# Fitting a nanobody to a four-helix bundle

A helical surface that mixes oily side chains with positive and negative charges poses a chemical problem: a binder must cover the oily parts without leaving charged groups buried and unpaired. The target here is a four-helix bundle protein from a Bacteroidota bacterium, and the binder is a nanobody. All structures and outcomes below come from computational prediction, and none has been tested experimentally.

Target sequence: MAKIENEFVKVFKKRTKKFAIETLKLCDELPYNQNSTRIISNQLGRSASSVAANYRAACVSRSDREFVSKVSISIEEGDESCFWLEVLDEGDFYADKGKIKSLLDEADQITRVISRSRQTMWKKLNLKP

Starting nanobody: EVQLVESGGGLVQAGGSLRLSCVASGIDLSTGILAWYRQPPGNERDWVATIFEDTTMYADSVKGRFTVSRDNAKNTLYLQMNSLEPEDTATYYCWDLDNEIWGQGTLVTVSS

Predicted complex (target, then binder):
């Protein structure tokens, strides 16, 4: 990998980890006395953590195909994170709407960057017979 | 032919501001992953900022001081540099990930 792409990847790994941490902190603030918020806390916490973990795994892939496979998981988990954050917002399960909006914007941005990275790798694979 | 041409560099006092431009031809900047890099004298190129759609990312050393943006109508990438410091002295390059091409660079010198 070119040195330039390695530095971008390093910063982006930190960004996905920060997203996971901030999302887990939000999950810890959800009420424990409701089945709905317990479900959301569990699912959102898992999906947000999985975004970061699978992106990190993609960065140590041994092949371009393995990279595509791992980032595909990150993309799916990123979309799931968006879904659960939307559920929190639309269902009024969490009072701090600004924090939800911030994490939702972040989840969406992270997912779109990873999706474009996958598209770029797909283009590279199609150019090599 | 794909080309990237940077401009807007120059000599500026510490604390000052500059806006760099990168005009593209042969590619459409609206859909690309585009970046600014800089090469301090005698050093390797360092990543500065990236823009893709409405997503931006910044190196820690410039976050809060620099803003990357683009004007799709002019097919131009910008870097607004505020609160400049002597360590920002470098040749600044724009870069397009998909085509893996560089511009020729524009020199920014920040004097104390």
């Amino acid at each position: 990998m070119a040195k330039i792409e390695n530095e971008f990847v390093k910063v982006f790994k930190k960004r996905t980890k920060k997203f996971a941490i901030e999302t887990l902190k939000l999950c810890d603030e959800l009420p424990y006395n409701q089945n709905s918020t317990r479900i959301i806390s569990n699912q959102l916490g898992r999906s947000a953590s999985s975004v970061a973990a699978n992106y990190r795994a993609a960065c140590v892939s041994r092949s371009d195909r393995e990279f595509v496979s791992k980032v595909s998981i990150s993309i799916e988990e990123g979309d799931e994170s968006c879904f659960w954050l939307e559920v929190l917002d639309e269902g009024d399960f969490y009072a701090d709407k600004g924090k939800i909006k911030s994490l939702l914007d972040e989840a969406d941005q992270i997912t779109r960057v990873i999706s474009r990275s996958r598209q770029t790798m797909w283009k590279k694979l199609n150019l090599k017979p | 032919e794909v080309q990237l041409v940077e401009s807007g560099g120059g000599l500026v006092q510490a604390g000052g501001s500059l806006r760099l431009s990168c005009v593209a031809s042969g590619i459409d900047l609206s859909t690309g992953i585009l970046a600014w890099y800089r090469q301090p004298p005698g050093n390797e190129r360092d990543w500065v900022a990236t823009i893709f759609e409405d997503t931006t990312m910044y190196a820690d050393s410039v976050k809060g001081r620099f803003t990357v943006s683009r004007d799709n109508a002019k097919n131009t990438l910008y870097l607004q540099m505020n609160s400049l410091e002597p360590e920002d002295t470098a040749t600044y390059y724009c870069w397009d990930l998909d085509n893996e091409i560089w511009g020729q660079g524009t020199l920014v010198t920040v004097s104390s």

Each design makes one swap in the baseline, the best design so far. Numbering runs sequentially along each chain rather than following an antibody scheme. CDR1, CDR2 and CDR3 are the nanobody's binding loops.

## I33→M

Is I33→M, in CDR1, a favourable change for binding? Yes, it is predicted to be strongly favourable. The starting nanobody has no reliable placement on the target, whereas M33 rests against the target's F8 and R116. Methionine's flexible, unbranched chain may reach this surface more easily than isoleucine. M33 enters the baseline.

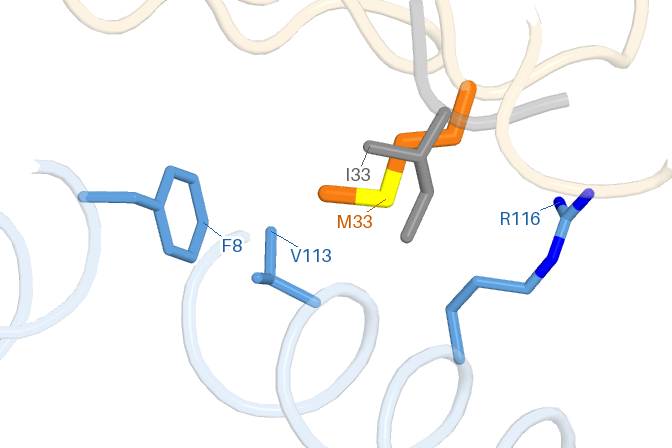
I33→M near the target's F8, V113 and R116, with the old side chain gray, the new one orange and target residues blue. In every panel, a dashed line is a polar contact in that particular model; the discussion ignores those that don't recur across predictions.

## T55→S

Suppose T55→S is made in CDR2: is that an upgrade? Yes, a predicted upgrade. T55 hydrogen-bonds to the target's Q109 and touches V113, while S55 hydrogen-bonds to R15 and lies against Q109. Shedding a methyl group may let the hydroxyl settle better in a tight space. S55 is kept.

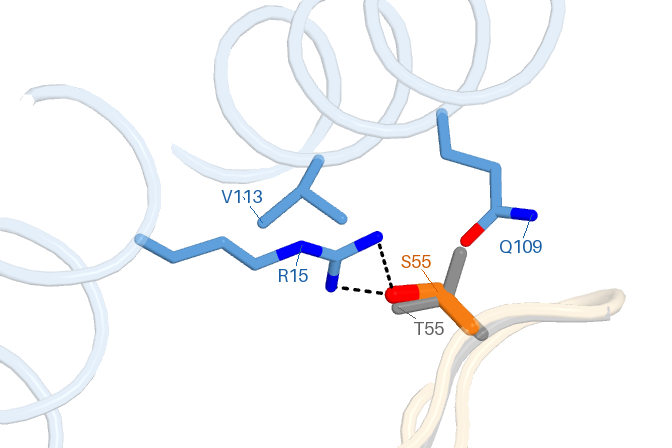
T55→S beside the target's R15, Q109 and V113.

## D54→R

Does the D54→R design bind more tightly or more loosely than the baseline? More tightly, by prediction. In CDR2, D54 only grazes the target's Q109. R54 lies along Q109, forms salt bridges with D105 and D108, and hydrogen-bonds to the D105 backbone. Pairing with this acidic patch apparently outweighs the nearby positive charge of the target's R112. R54 is carried forward.

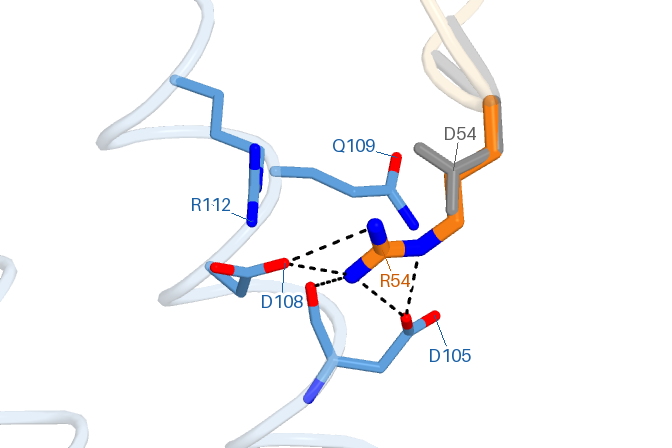
D54→R with the target's D105, D108, Q109 and R112.

## F52→Y

Is F52→Y favourable or unfavourable? Neither; it is predicted to be neutral. Both rings at this CDR2 position sit against the target's R112, V113 and R116, and the added hydroxyl finds no evident partner. F52 stays.

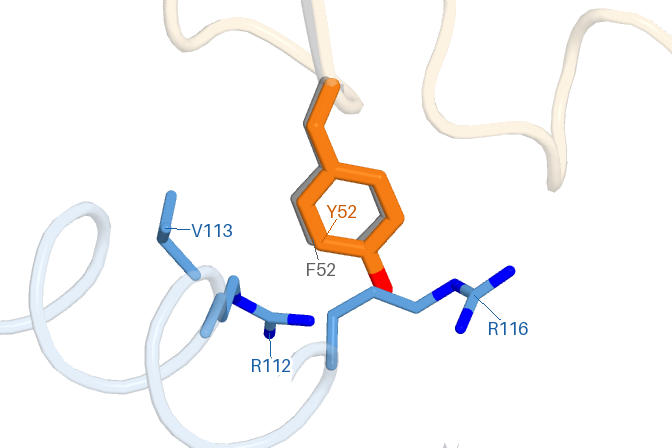
F52→Y against the target's R112, V113 and R116.

## G32→S

How does G32→S compare with the baseline? It probably matches it in predicted binding. Neither residue at this CDR1 position keeps in contact with the target. Elsewhere, the backbone of the binder's D60 gains a hydrogen bond to the target's E7, without apparent benefit. G32 remains.

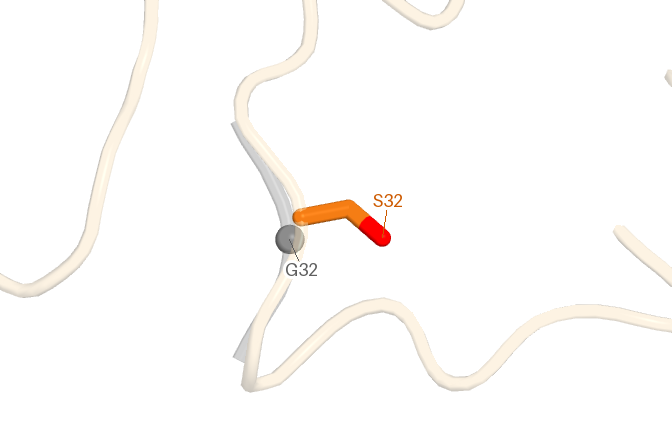
G32→S, with no target residue near enough to draw.

## R54→P

Is R54→P an upgrade over the baseline? No, it is a predicted downgrade. Proline still touches the target's Q109 but cannot make arginine's bonds to D105 and D108. The binder's E53 also loses its salt bridge to the target's R112, and S55 leaves Q109, so the rigid ring may disturb the loop too. R54 stays.

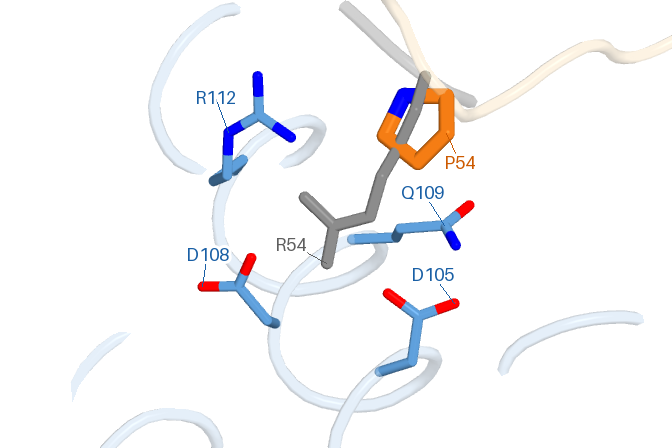
R54→P near the target's D105, D108, Q109 and R112.

## F52→D

Would F52→D be a favourable change? No, it is predicted to be very unfavourable. Aspartate barely reaches the target's V113 and pairs with neither R112 nor R116, both of which the ring covered. The binder's M33, A59 and D60 gain contacts, while T50, R54 and S55 lose some. Nearby arginines do not guarantee that an acid will help, and F52 is retained.

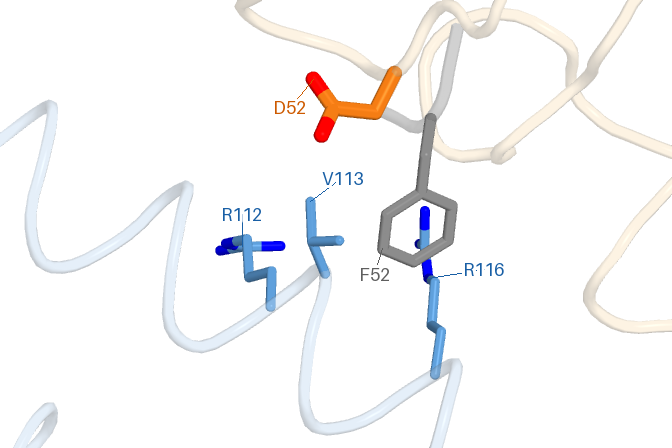
F52→D with the target's R112, V113 and R116.

## S55→R

Suppose S55→R is swapped in: would binding improve? No, the prediction is a steep downgrade. Serine's contacts with the target's R15 and Q109 give way to a complex that cannot be modelled reliably. Crowding and repulsion from R15 are plausible causes, though there is no dependable structure to confirm them. S55 stays.

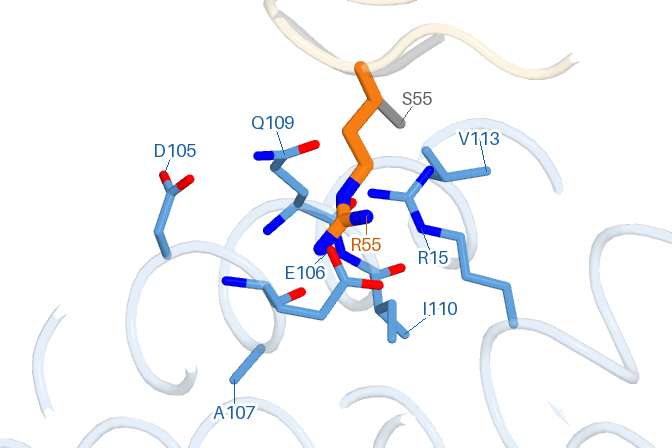
S55→R laid onto the earlier design's pose, near target residues including R15, D105, Q109 and V113.

## D98→A

Does D98→A, in CDR3, tighten or loosen binding? Neither; it is predicted to bind about as well. D98's salt bridge to the target's R116 is replaced by faint contact with R116 and K123. The bridge seems to add little, perhaps because water competes for both charges. The baseline keeps D98.

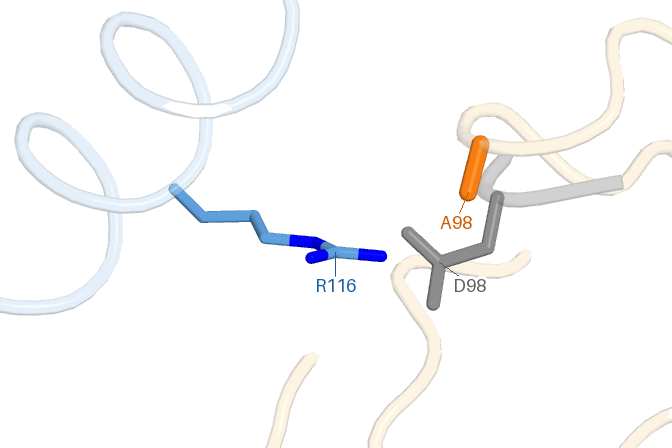
D98→A beside the target's R116.

## T50→F

Is T50→F favourable or unfavourable for binding? It looks neutral in the prediction. T50, in CDR2, touches the target's F8, and phenylalanine reaches V113 as well. The binder's D60 also gains a backbone hydrogen bond to E7. The contacts do not explain why this brings no benefit. T50 remains.

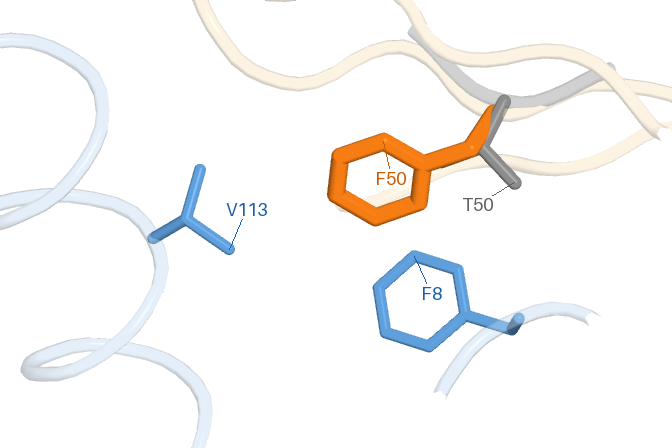
T50→F next to the target's F8 and V113.

## L97→F

How does L97→F fare against the baseline? Its predicted binding is probably a match. L97, in CDR3, only brushes the target's T120, and phenylalanine makes no lasting contact, so little is lost or gained. L97 stays.

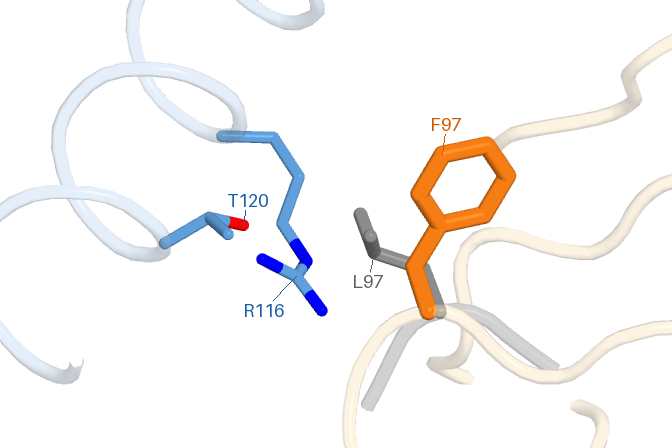
L97→F near the target's R116 and T120.

## L97→Q

Is L97→Q an upgrade? No, it is a predicted sideways move. Glutamine turns leucine's light touch on the target's T120 into a hydrogen bond. At the interface's edge, such a bond may merely replace one to water. The baseline is unchanged.

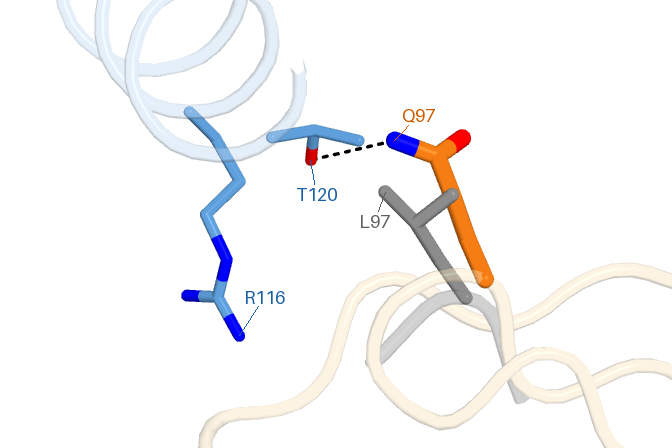
L97→Q near the target's R116 and T120.

## S55→E

Is S55→E a favourable change? No, it is predicted to be strongly unfavourable. Glutamate keeps serine's contact with the target's Q109 and upgrades the hydrogen bond with R15 to a salt bridge, but it sits near the like charge of D105. The binder's R54 shifts away from R112 and loses its bonds to D108 and the D105 backbone. Extra length and misplaced charge probably unsettle the loop. S55 is retained.

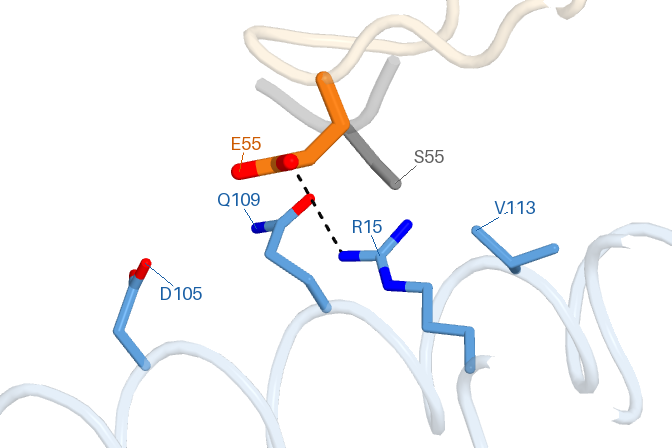
S55→E among the target's R15, D105, Q109 and V113.

## F52→A

Suppose F52→A is made: is that an upgrade? No, it is a large predicted downgrade. Alanine scarcely meets the target's V113 and gives up R112 and R116. Since aspartate also fares badly and tyrosine holds level, the ring's broad surface is probably what matters. F52 stays.

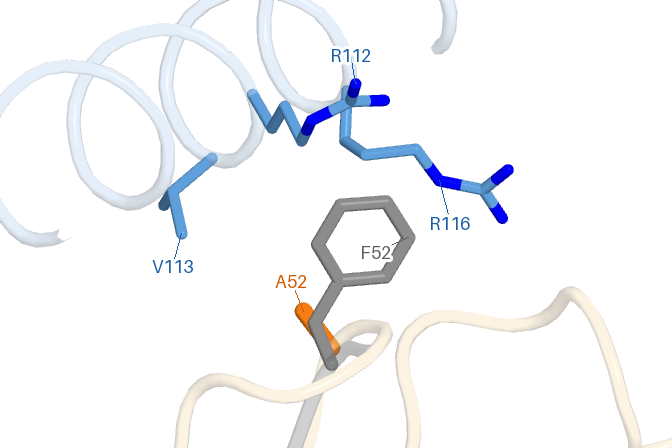
F52→A with the target's R112, V113 and R116.

## Y58→F

Does the Y58→F design bind more tightly or more loosely? Neither; predicted binding is about the same. Both rings at this CDR2 position just skim the target's V11, so the hydroxyl seems dispensable. Y58 remains.

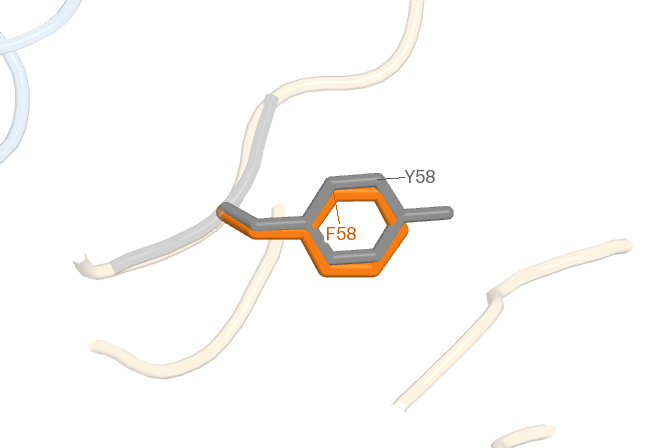
Y58→F, with no target residue close enough to show.

## D98→H

Is D98→H favourable or unfavourable? Neither; it comes out neutral in the prediction. Histidine trades the salt bridge for contact with the target's R116, Q119 and K123, plus a backbone hydrogen bond to K123. With alanine also level, this position appears tolerant. D98 stays.

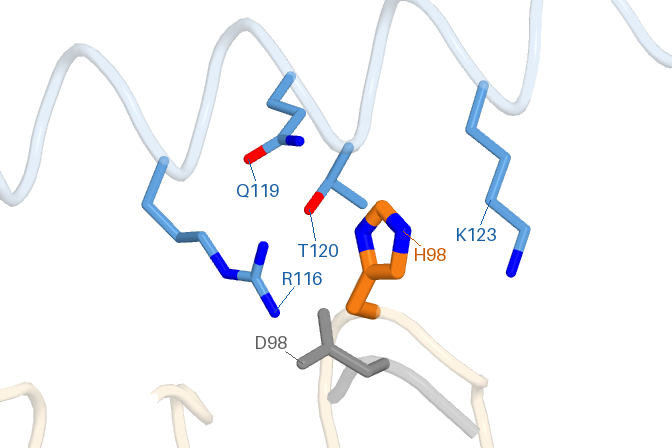
D98→H beside the target's R116, Q119, T120 and K123.

## S55→W

How does S55→W compare with the baseline? It is predicted to underperform it by a wide margin. Tryptophan spreads over the target's F8, F12, R15, Q109 and V113, and the binder's T56 gains a backbone hydrogen bond to R15. However, serine's own bond to R15 is gone, and R54 moves off R112 and loses its hydrogen bond to D105. Every larger residue tried here trails serine, which suggests that space is limited. S55 stays.

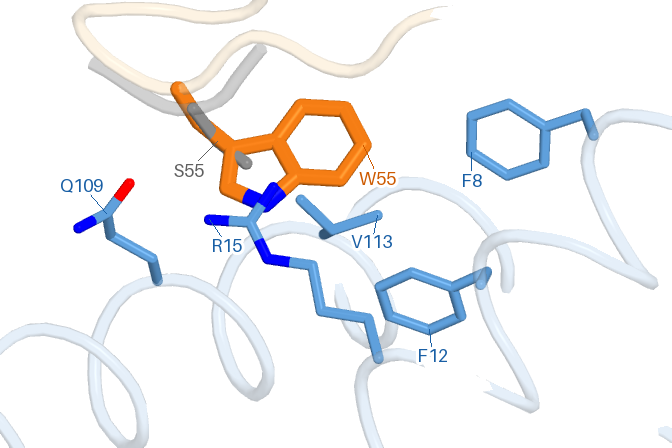
S55→W among the target's F8, F12, R15, Q109 and V113.

## What this target wants

The best design combines I33→M, T55→S and D54→R. It is predicted to bind far better than the starting nanobody, with a confidently modelled interface.

Final nanobody: EVQLVESGGGLVQAGGSLRLSCVASGIDLSTGMLAWYRQPPGNERDWVATIFERSTMYADSVKGRFTVSRDNAKNTLYLQMNSLEPEDTATYYCWDLDNEIWGQGTLVTVSS

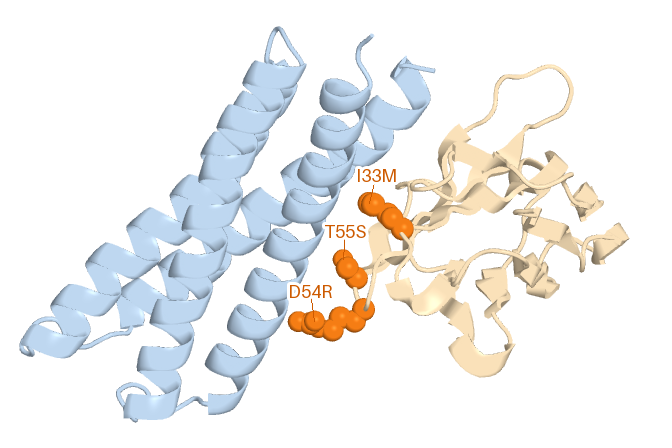
The whole final complex, with the target pale blue, the binder pale orange and the side chains that differ from the start as orange spheres.

The predictions favour an interface built on the binder's position 33 and CDR2. They prefer methionine at 33, against the target's F8 and R116, and an aromatic ring at 52, across R112, V113 and R116. Position 54 does best with a long, positive arginine reaching D105 and D108, and position 55 with a small serine that hydrogen-bonds to R15.

The binder's Y37, W47 and M57 together cover the target's oily I4, F8, V11, F12 and V113, while its E53 and D60 pair with R112 and K14. These positions are never varied, so their importance is untested. The swaps tried at 32, 50, 58, 97 and 98 make little predicted difference, even when they add contacts.

The predictions argue against removing the ring at 52, placing aspartate or proline at 54, and putting anything bulky or charged at 55.